The target was an archaeal CRISPR-associated protein of the Cas5 family, possibly a single domain of it. Its site consisted of strands with accessible backbone groups, flanked by loops bearing hydrophobic and a few charged side chains.

Target sequence: MEVLRATIRAMTASFRYPMFMVGYQPTYRVPPISTVYGLLSAAKGEKVYLQDLQIGYDFVAEGRGLDLERIHIYGDAKKTRPVTFQGTDVINRDFLYNCTLTLYLTDMRFREYLKRPRYNLLLGRQSDLAWVEALDPVTLIEQESVEIQNTIVPFTGDIPGQVVSLPSDFTDEAERRPLRVMPYCIVDSPQTVSPGYLDPERNVGVYLHDFRD

Starting minibinder, 67 residues: MIDFEQLKYMLKNLDEEERRQFISFVLSFVMTFKALFGDEENFEELFEEQLNESFQIFYKAFEKKRQ

Computed backbone of the complex, before any changes:
Amino acid sequence: MEVLRATIRAMTASFRYPMFMVGYQPTYRVPPISTVYGLLSAAKGEKVYLQDLQIGYDFVAEGRGLDLERIHIYGDAKKTRPVTFQGTDVINRDFLYNCTLTLYLTDMRFREYLKRPRYNLLLGRQSDLAWVEALDPVTLIEQESVEIQNTIVPFTGDIPGQVVSLPSDFTDEAERRPLRVMPYCIVDSPQTVSPGYLDPERNVGVYLHDFRD
Amino acid sequence: MIDFEQLKYMLKNLDEEERRQFISFVLSFVMTFKALFGDEENFEELFEEQLNESFQIFYKAFEKKRQ
Repeated sequence: MEVLRATIRAMTASFRYPMFMVGYQPTYRVPPISTVYGLLSAAKGEKVYLQDLQIGYDFVAEGRGLDLERIHIYGDAKKTRPVTFQGTDVINRDFLYNCTLTLYLTDMRFREYLKRPRYNLLLGRQSDLAWVEALDPVTLIEQESVEIQNTIVPFTGDIPGQVVSLPSDFTDEAERRPLRVMPYCIVDSPQTVSPGYLDPERNVGVYLHDFRD
Repeated sequence: MIDFEQLKYMLKNLDEEERRQFISFVLSFVMTFKALFGDEENFEELFEEQLNESFQIFYKAFEKKRQ
């Protein structure tokens, strides 16, 4: 299967999944699927829907940092009362640094979109600027079994890792809305999936997400 | 509807990793589902239906490991 492999770099990245707070705000080690599609939409200059193409990716960072932010707390704003400064609070923020996203796309037209992005590419917040280091056509080899890591896949129970719930199905209409929330597994260490694809140049497994149907 | 007999059986028999996965699944499902569908008129019906579907995915994985 011929695909586009995009090598995308960022000095910093941060990913927030929908989750409960228990003491601090961690960043996950891989972007959620929606963040990747947001990056593709920025490159194209119009919204890219989950059904428009298949994607696979892995994400690595040199390290993780902890940042402390001071926030200002103001009183309730009401029509008859001015907002008043109430105090300062500090929150912990994780971020990843020296990051590489290796992205596999089944739509080769994205070579031009990523070569000349319509808007800035981001891997997190507005300050988490990303750039394209390489764009390579690659022939993925379908295999009955491959090893994957540093990625996210649908939860099946065969793979250890953190489970997160993400939108998975969308309407066929022009304004595609999520219809379902499904479990996914964040894969940090090498794990076997069946079936999968191999990138023979990197000798790494690729799971292609397919939201068509 | 959640099958409470399946839920009870599973909760009694989860290992440590499975328990962490289940807690993370439930918390993220509630937050994600509310963010996406919190304003729907039929929210409660949708929530129960989709939570049950996702629970069955988790329960089947739990059972498969024990065979």

Binder helix 2 initially lay along target Val163 to Pro167, while helix 3 reached target Phe155 and Leu179 to Pro183. All structures and binding effects were computed, and none was measured. Each candidate was compared with the parent sequence, the best design up to that point, and all substitutions were in the binder.

## Candidate 1

Leucine 27 to isoleucine with threonine 32 to glutamate ranked about level with the parent sequence. Ile27 gained packing against target Pro18 and Met19, while Glu32 reached target Pro167 but lost threonine's hydrogen bond to the target Ser165 backbone. Neither substitution was kept.

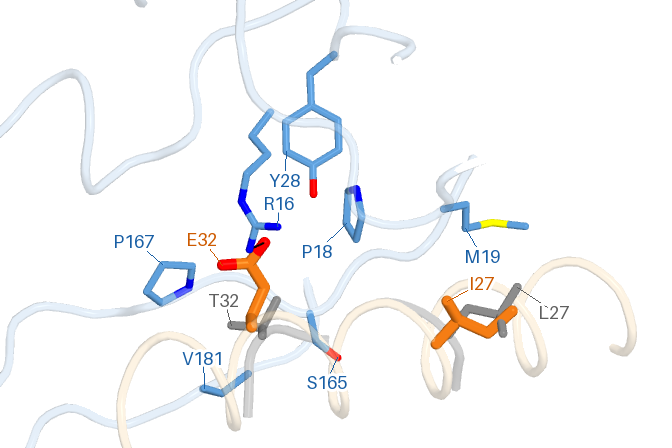
Threonine 32 to glutamate and leucine 27 to isoleucine near target Pro18, Met19 and Pro167, with old side chains gray, new ones orange and target residues blue. Dashes in these pictures mark polar contacts in a single prediction; the description keeps to bonds found in a majority of the models.

## Candidate 2

Serine 28 to threonine was predicted to bind more tightly. Both residues lay against target Val164 and Ser165 and hydrogen bonded to the latter's backbone, although threonine lost a bond to its side chain. The added methyl group may have improved the fit against the strand. Thr28 was carried forward.

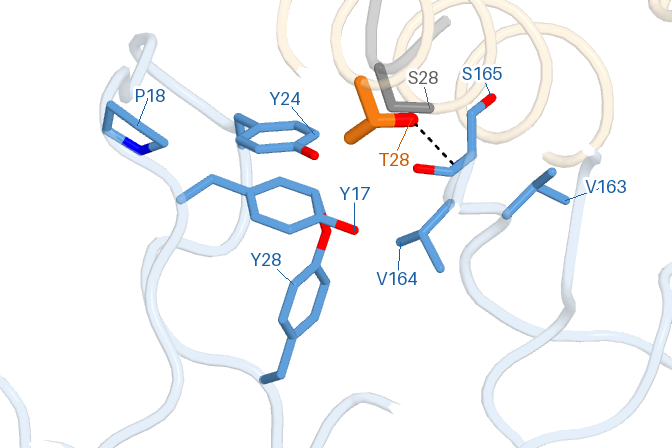
Serine 28 to threonine beside target Val163, Val164 and Ser165.

## Candidate 3

Glutamine 21 to leucine with phenylalanine 37 to leucine ranked lower. Leu21 still touched target Val163 but lacked the amide that had bonded to the target Gly161 backbone. Leu37 retained target Leu179 and lost target Pro178. Either loss could have mattered.

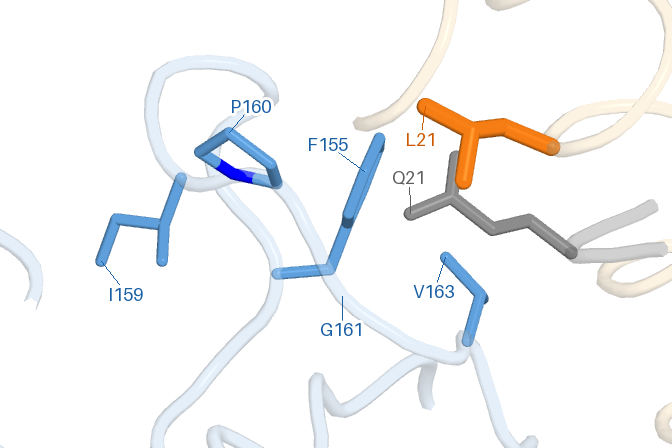
Glutamine 21 to leucine near target Gly161 and Val163.

## Candidate 4

Glutamate 17 to lysine, threonine 32 to tyrosine, glutamate 40 to aspartate and phenylalanine 58 to valine were together inferior by the score. Tyr32 reached target Tyr17 and Pro18 but gave up the bond to the target Ser165 backbone. In the binder's loop, the shorter Asp40 lost a salt bridge to target Arg177. Lys17 made no lasting contact, and Val58 still met target Phe155. No single cause was isolated.

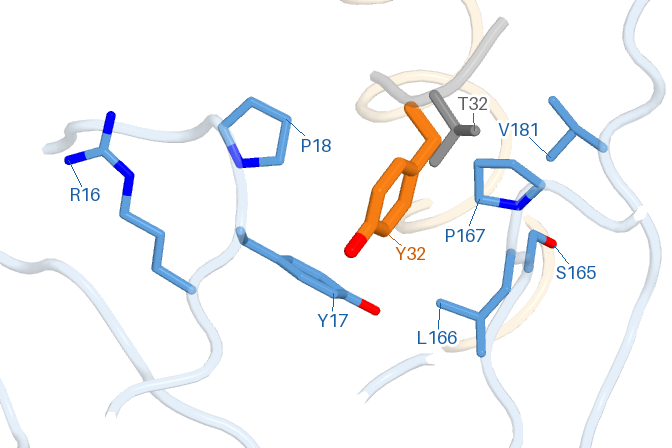
Threonine 32 to tyrosine among target Tyr17, Pro18, Leu166 and Pro167.

## Candidate 5

Phenylalanine 29 to leucine, methionine 31 to phenylalanine, glutamine 50 to phenylalanine and lysine 65 to glutamine ranked far lower. The binder could not be placed reliably, so its new contacts were unknown. Gln50 had hydrogen bonded to the backbone of target Leu179 and Val181, which a phenyl ring cannot do, suggesting one contribution.

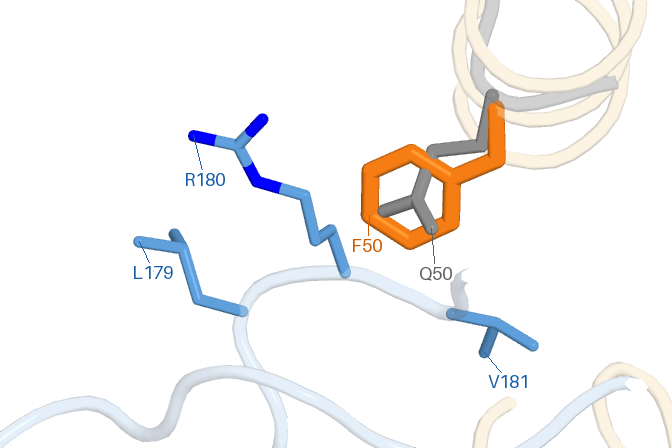
Glutamine 50 to phenylalanine with target Leu179, Arg180 and Val181.

## Candidate 6

On its own, phenylalanine 29 to leucine was predicted to destabilize the complex. Leucine still rested against target Ser165 and Val181, but binder Phe33 lost its packing there, and binder Gln50 and Ser54 lost bonds to the target backbone. The larger ring may have helped seat both helices.

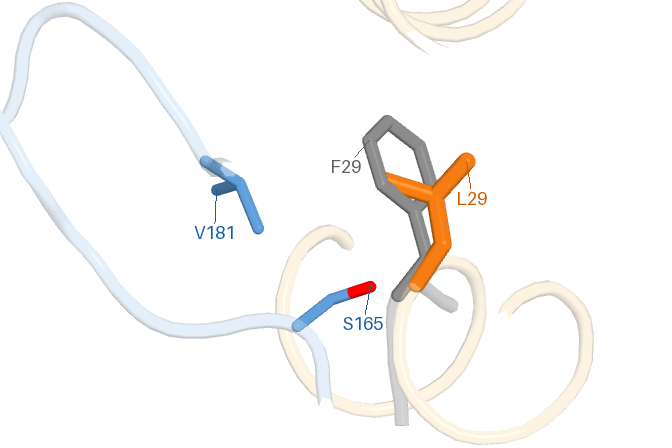
Phenylalanine 29 to leucine against target Ser165 and Val181.

## Candidate 7

With glutamine 21 to phenylalanine and leucine 36 to methionine, the design was predicted to bind more weakly. Met36 extended its reach to target Arg180 and Val181, while Phe21 lay on target Gly161 and Gln162 without glutamine's hydrogen bond. As in candidate 3, covering backbone without a polar partner may have been costly.

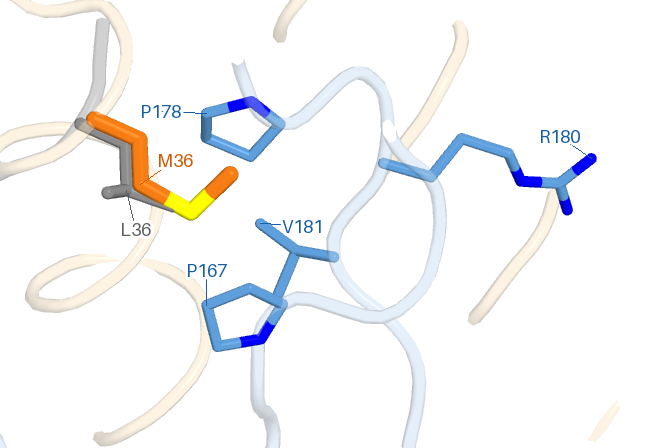
Leucine 36 to methionine among target Pro167, Pro178, Arg180 and Val181.

## Candidate 8

Phenylalanine 25 to methionine with phenylalanine 37 to tyrosine ranked far higher. Tyr37, with its added hydroxyl, formed a hydrogen bond to the target Leu179 backbone. Met25 preserved the contacts with target Val163, Ser165 and Pro183, where a flexible chain perhaps fitted more easily than a ring. Both entered the parent sequence, their shares of the gain unresolved.

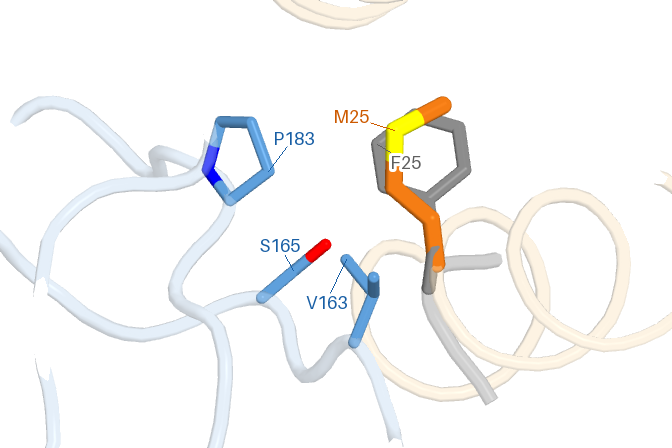
Phenylalanine 25 to methionine beside target Val163, Ser165 and Pro183.

## Candidate 9

Glutamate 17 to lysine with phenylalanine 29 to valine was far inferior by the score. Lys17 lost the bond to the target Gly161 backbone, and Val29 no longer reached target Val181. Valine is small and poorly suited to helices, and the result was consistent with the preference for a ring seen in candidate 6.

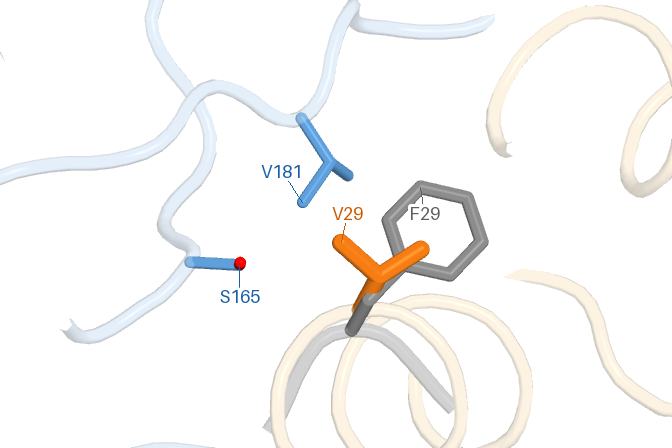
Phenylalanine 29 to valine with target Ser165 and Val181.

## Candidate 10

Methionine 31 to phenylalanine left the ranking essentially unchanged and was not kept. The ring touched target Pro18 and Phe20 but lost target Met19. This hydrophobic loop appeared to accept either side chain.

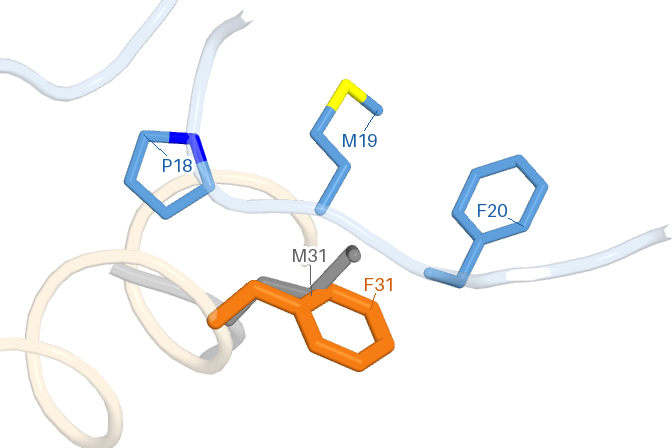
Methionine 31 to phenylalanine at target Pro18, Met19 and Phe20.

## Candidate 11

Threonine 32 to glutamate, now alone, made no clear difference to predicted binding. Glu32 met target Pro18 and Pro167, giving up target Leu166, Val181 and the bond to the Ser165 backbone. That bond therefore seemed dispensable, although Thr32 stayed.

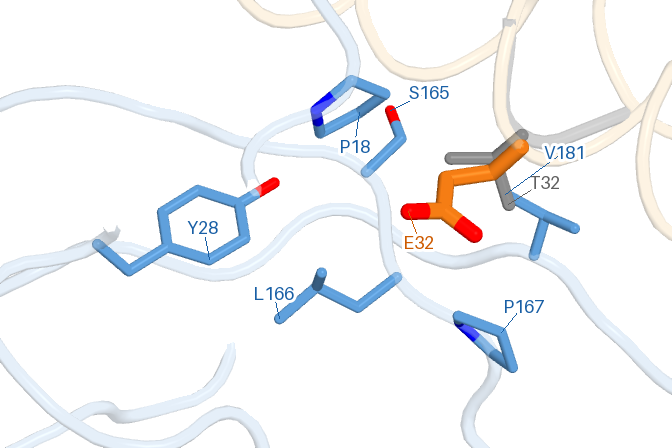
Threonine 32 to glutamate near target Pro18, Ser165 and Pro167.

## Candidate 12

Threonine 32 to serine with phenylalanine 58 to methionine ranked lower. Ser32 kept the backbone hydrogen bond but exchanged target Leu166 and Pro167 for Pro18. Met58 remained on target Phe155, no longer as an aromatic partner. Poorer packing at either position was a plausible cause.

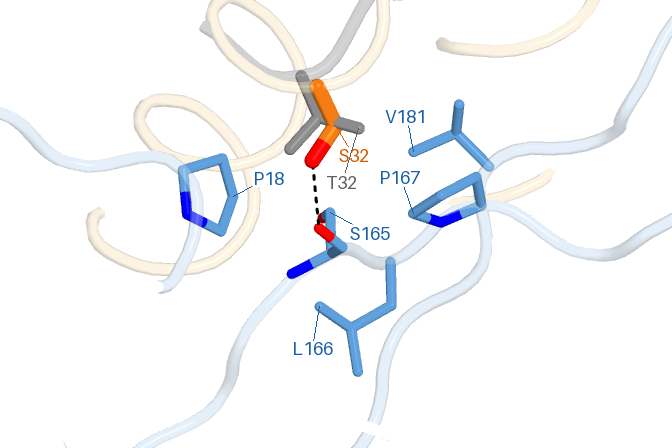
Threonine 32 to serine near target Ser165, Leu166 and Pro167.

## Candidate 13

Glutamate 17 to aspartate, serine 24 to asparagine, threonine 28 to aspartate and lysine 64 to glutamate were predicted to destabilize the complex greatly. The first three lost hydrogen bonds to the backbone of target Gly161, Val163 and Ser165, respectively. A new bond from Asp28 to target Tyr28 apparently could not compensate. Position 64 had no stable contact before or after.

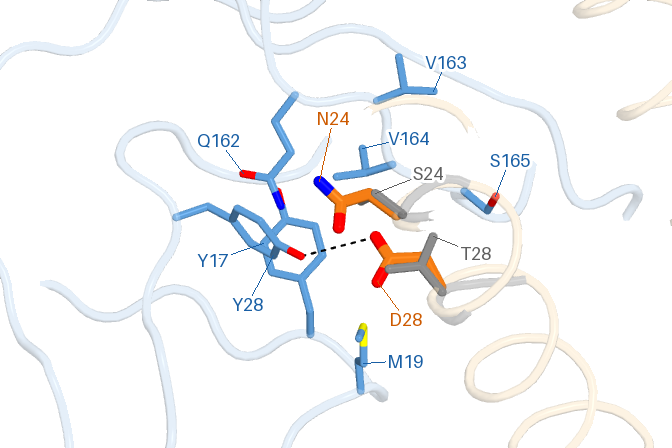
Threonine 28 to aspartate and serine 24 to asparagine near target Tyr28 and Gln162 to Ser165.

## Candidate 14

Leucine 27 to isoleucine ranked about the same as the parent sequence and was set aside. Isoleucine touched target Phe20, whereas leucine had no consistent partner, so an added contact did not guarantee a better rank.

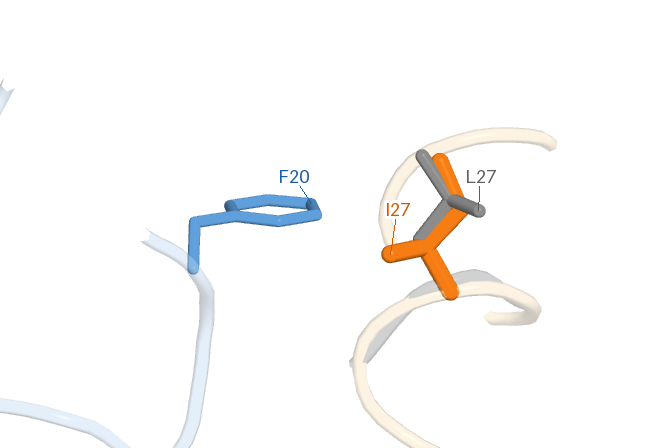
Leucine 27 to isoleucine beside target Phe20.

## Candidate 15

Glutamate 17 to leucine, leucine 27 to isoleucine, methionine 31 to phenylalanine and lysine 64 to arginine were together superior by the score. Leu17 traded the bond to target Gly161 for packing on target Pro160. Unlike the lysine, Arg64 formed a salt bridge with target Asp158 and bonded to the target Thr156 backbone, as its branched guanidinium group allows. Ile27 grazed target Met19, and Phe31 covered target Pro18 and Met19. Those two had been neutral singly, which pointed to Leu17 or Arg64 without isolating either. All four were carried forward.

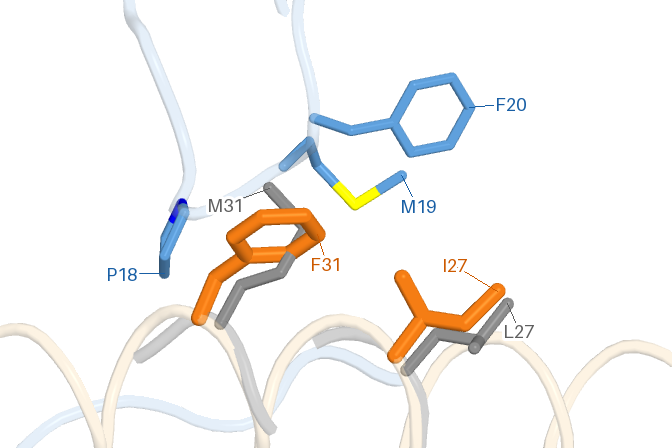
Methionine 31 to phenylalanine and leucine 27 to isoleucine at target Pro18, Met19 and Phe20.

## Candidate 16

Tyrosine 37 to leucine with glutamine 50 to isoleucine was predicted to bind more weakly. Both new side chains touched target Leu179, but the original residues' hydrogen bonds to the backbone of target Leu179 and Val181 were gone. Hydrophobic contact seemed a poor replacement here.

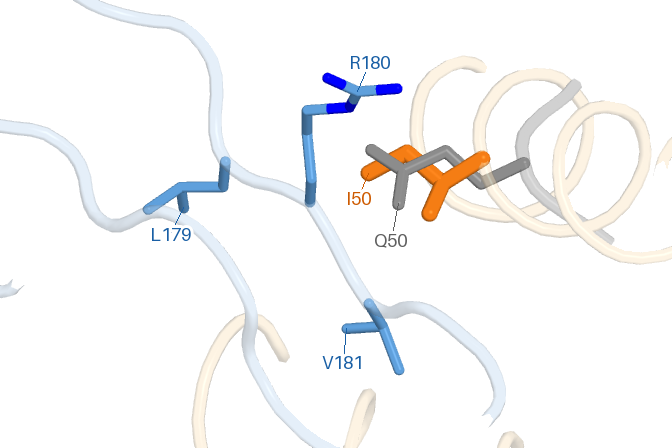
Glutamine 50 to isoleucine along target Leu179, Arg180 and Val181.

## Candidate 17

Reverting methionine 25 to phenylalanine ranked lower. Packing against target Val163 and Pro183 persisted, but a hydrogen bond between the backbones of binder residue 25 and target Val163 disappeared. This isolated a benefit of methionine, which may have let the helix sit closer to the strand.

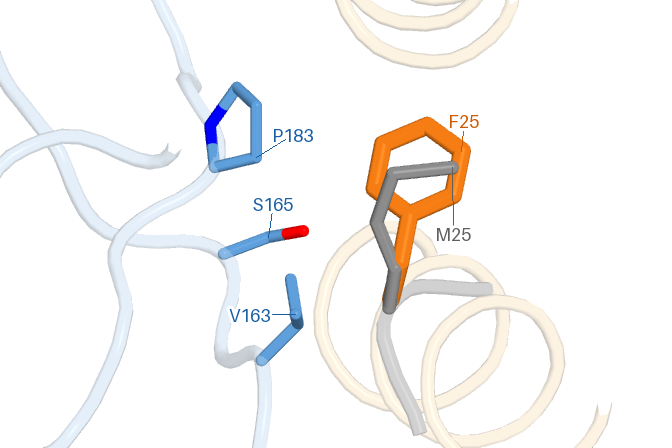
Methionine 25 to phenylalanine beside target Val163, Ser165 and Pro183.

## The resulting design

Candidate 15 was the best overall, ranking far higher than the start, with a confidently predicted interface. It carried the new residues Leu17, Met25, Ile27, Thr28, Phe31, Tyr37 and Arg64.

Final sequence: MIDFEQLKYMLKNLDELERRQFISMVITFVFTFKALYGDEENFEELFEEQLNESFQIFYKAFERKRQ

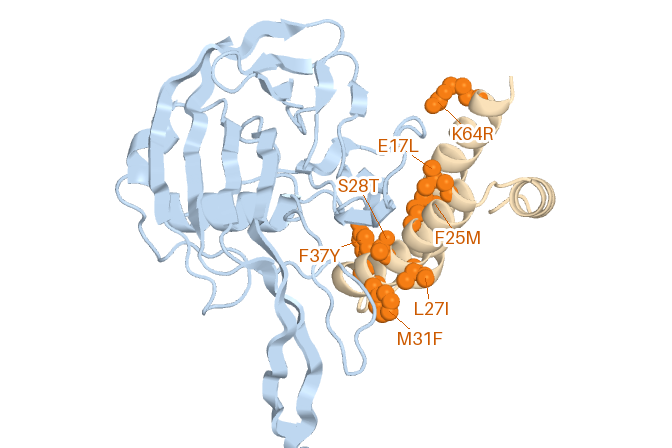
The final complex, with the target pale blue, the binder pale orange and side chains that differ from the start as orange spheres.

The predictions favored a binder that paired close hydrophobic packing with hydrogen bonds to the target's backbone. On helix 2, single substitutions supported flexible methionine at 25, threonine at 28 and aromatic phenylalanine at 29. Combined substitutions suggested, less directly, keeping polar Gln21 and Ser24 opposite target Gly161 to Val163, and Tyr37 and Gln50 opposite target Leu179 to Val181. In the favored model, helix 3 also set Phe58 against target Phe155, and Glu53 and Arg64 against the opposite charges of target Arg180 and Asp158.

Binder positions 27 and 31 tolerated the hydrophobic alternatives tried, and 32 accepted glutamate. The predictions disfavored shrinking residue 29, restoring the ring at 25, and combinations that removed backbone-directed hydrogen bonds at 21, 24, 28, 37 or 50, even where new packing appeared in their place.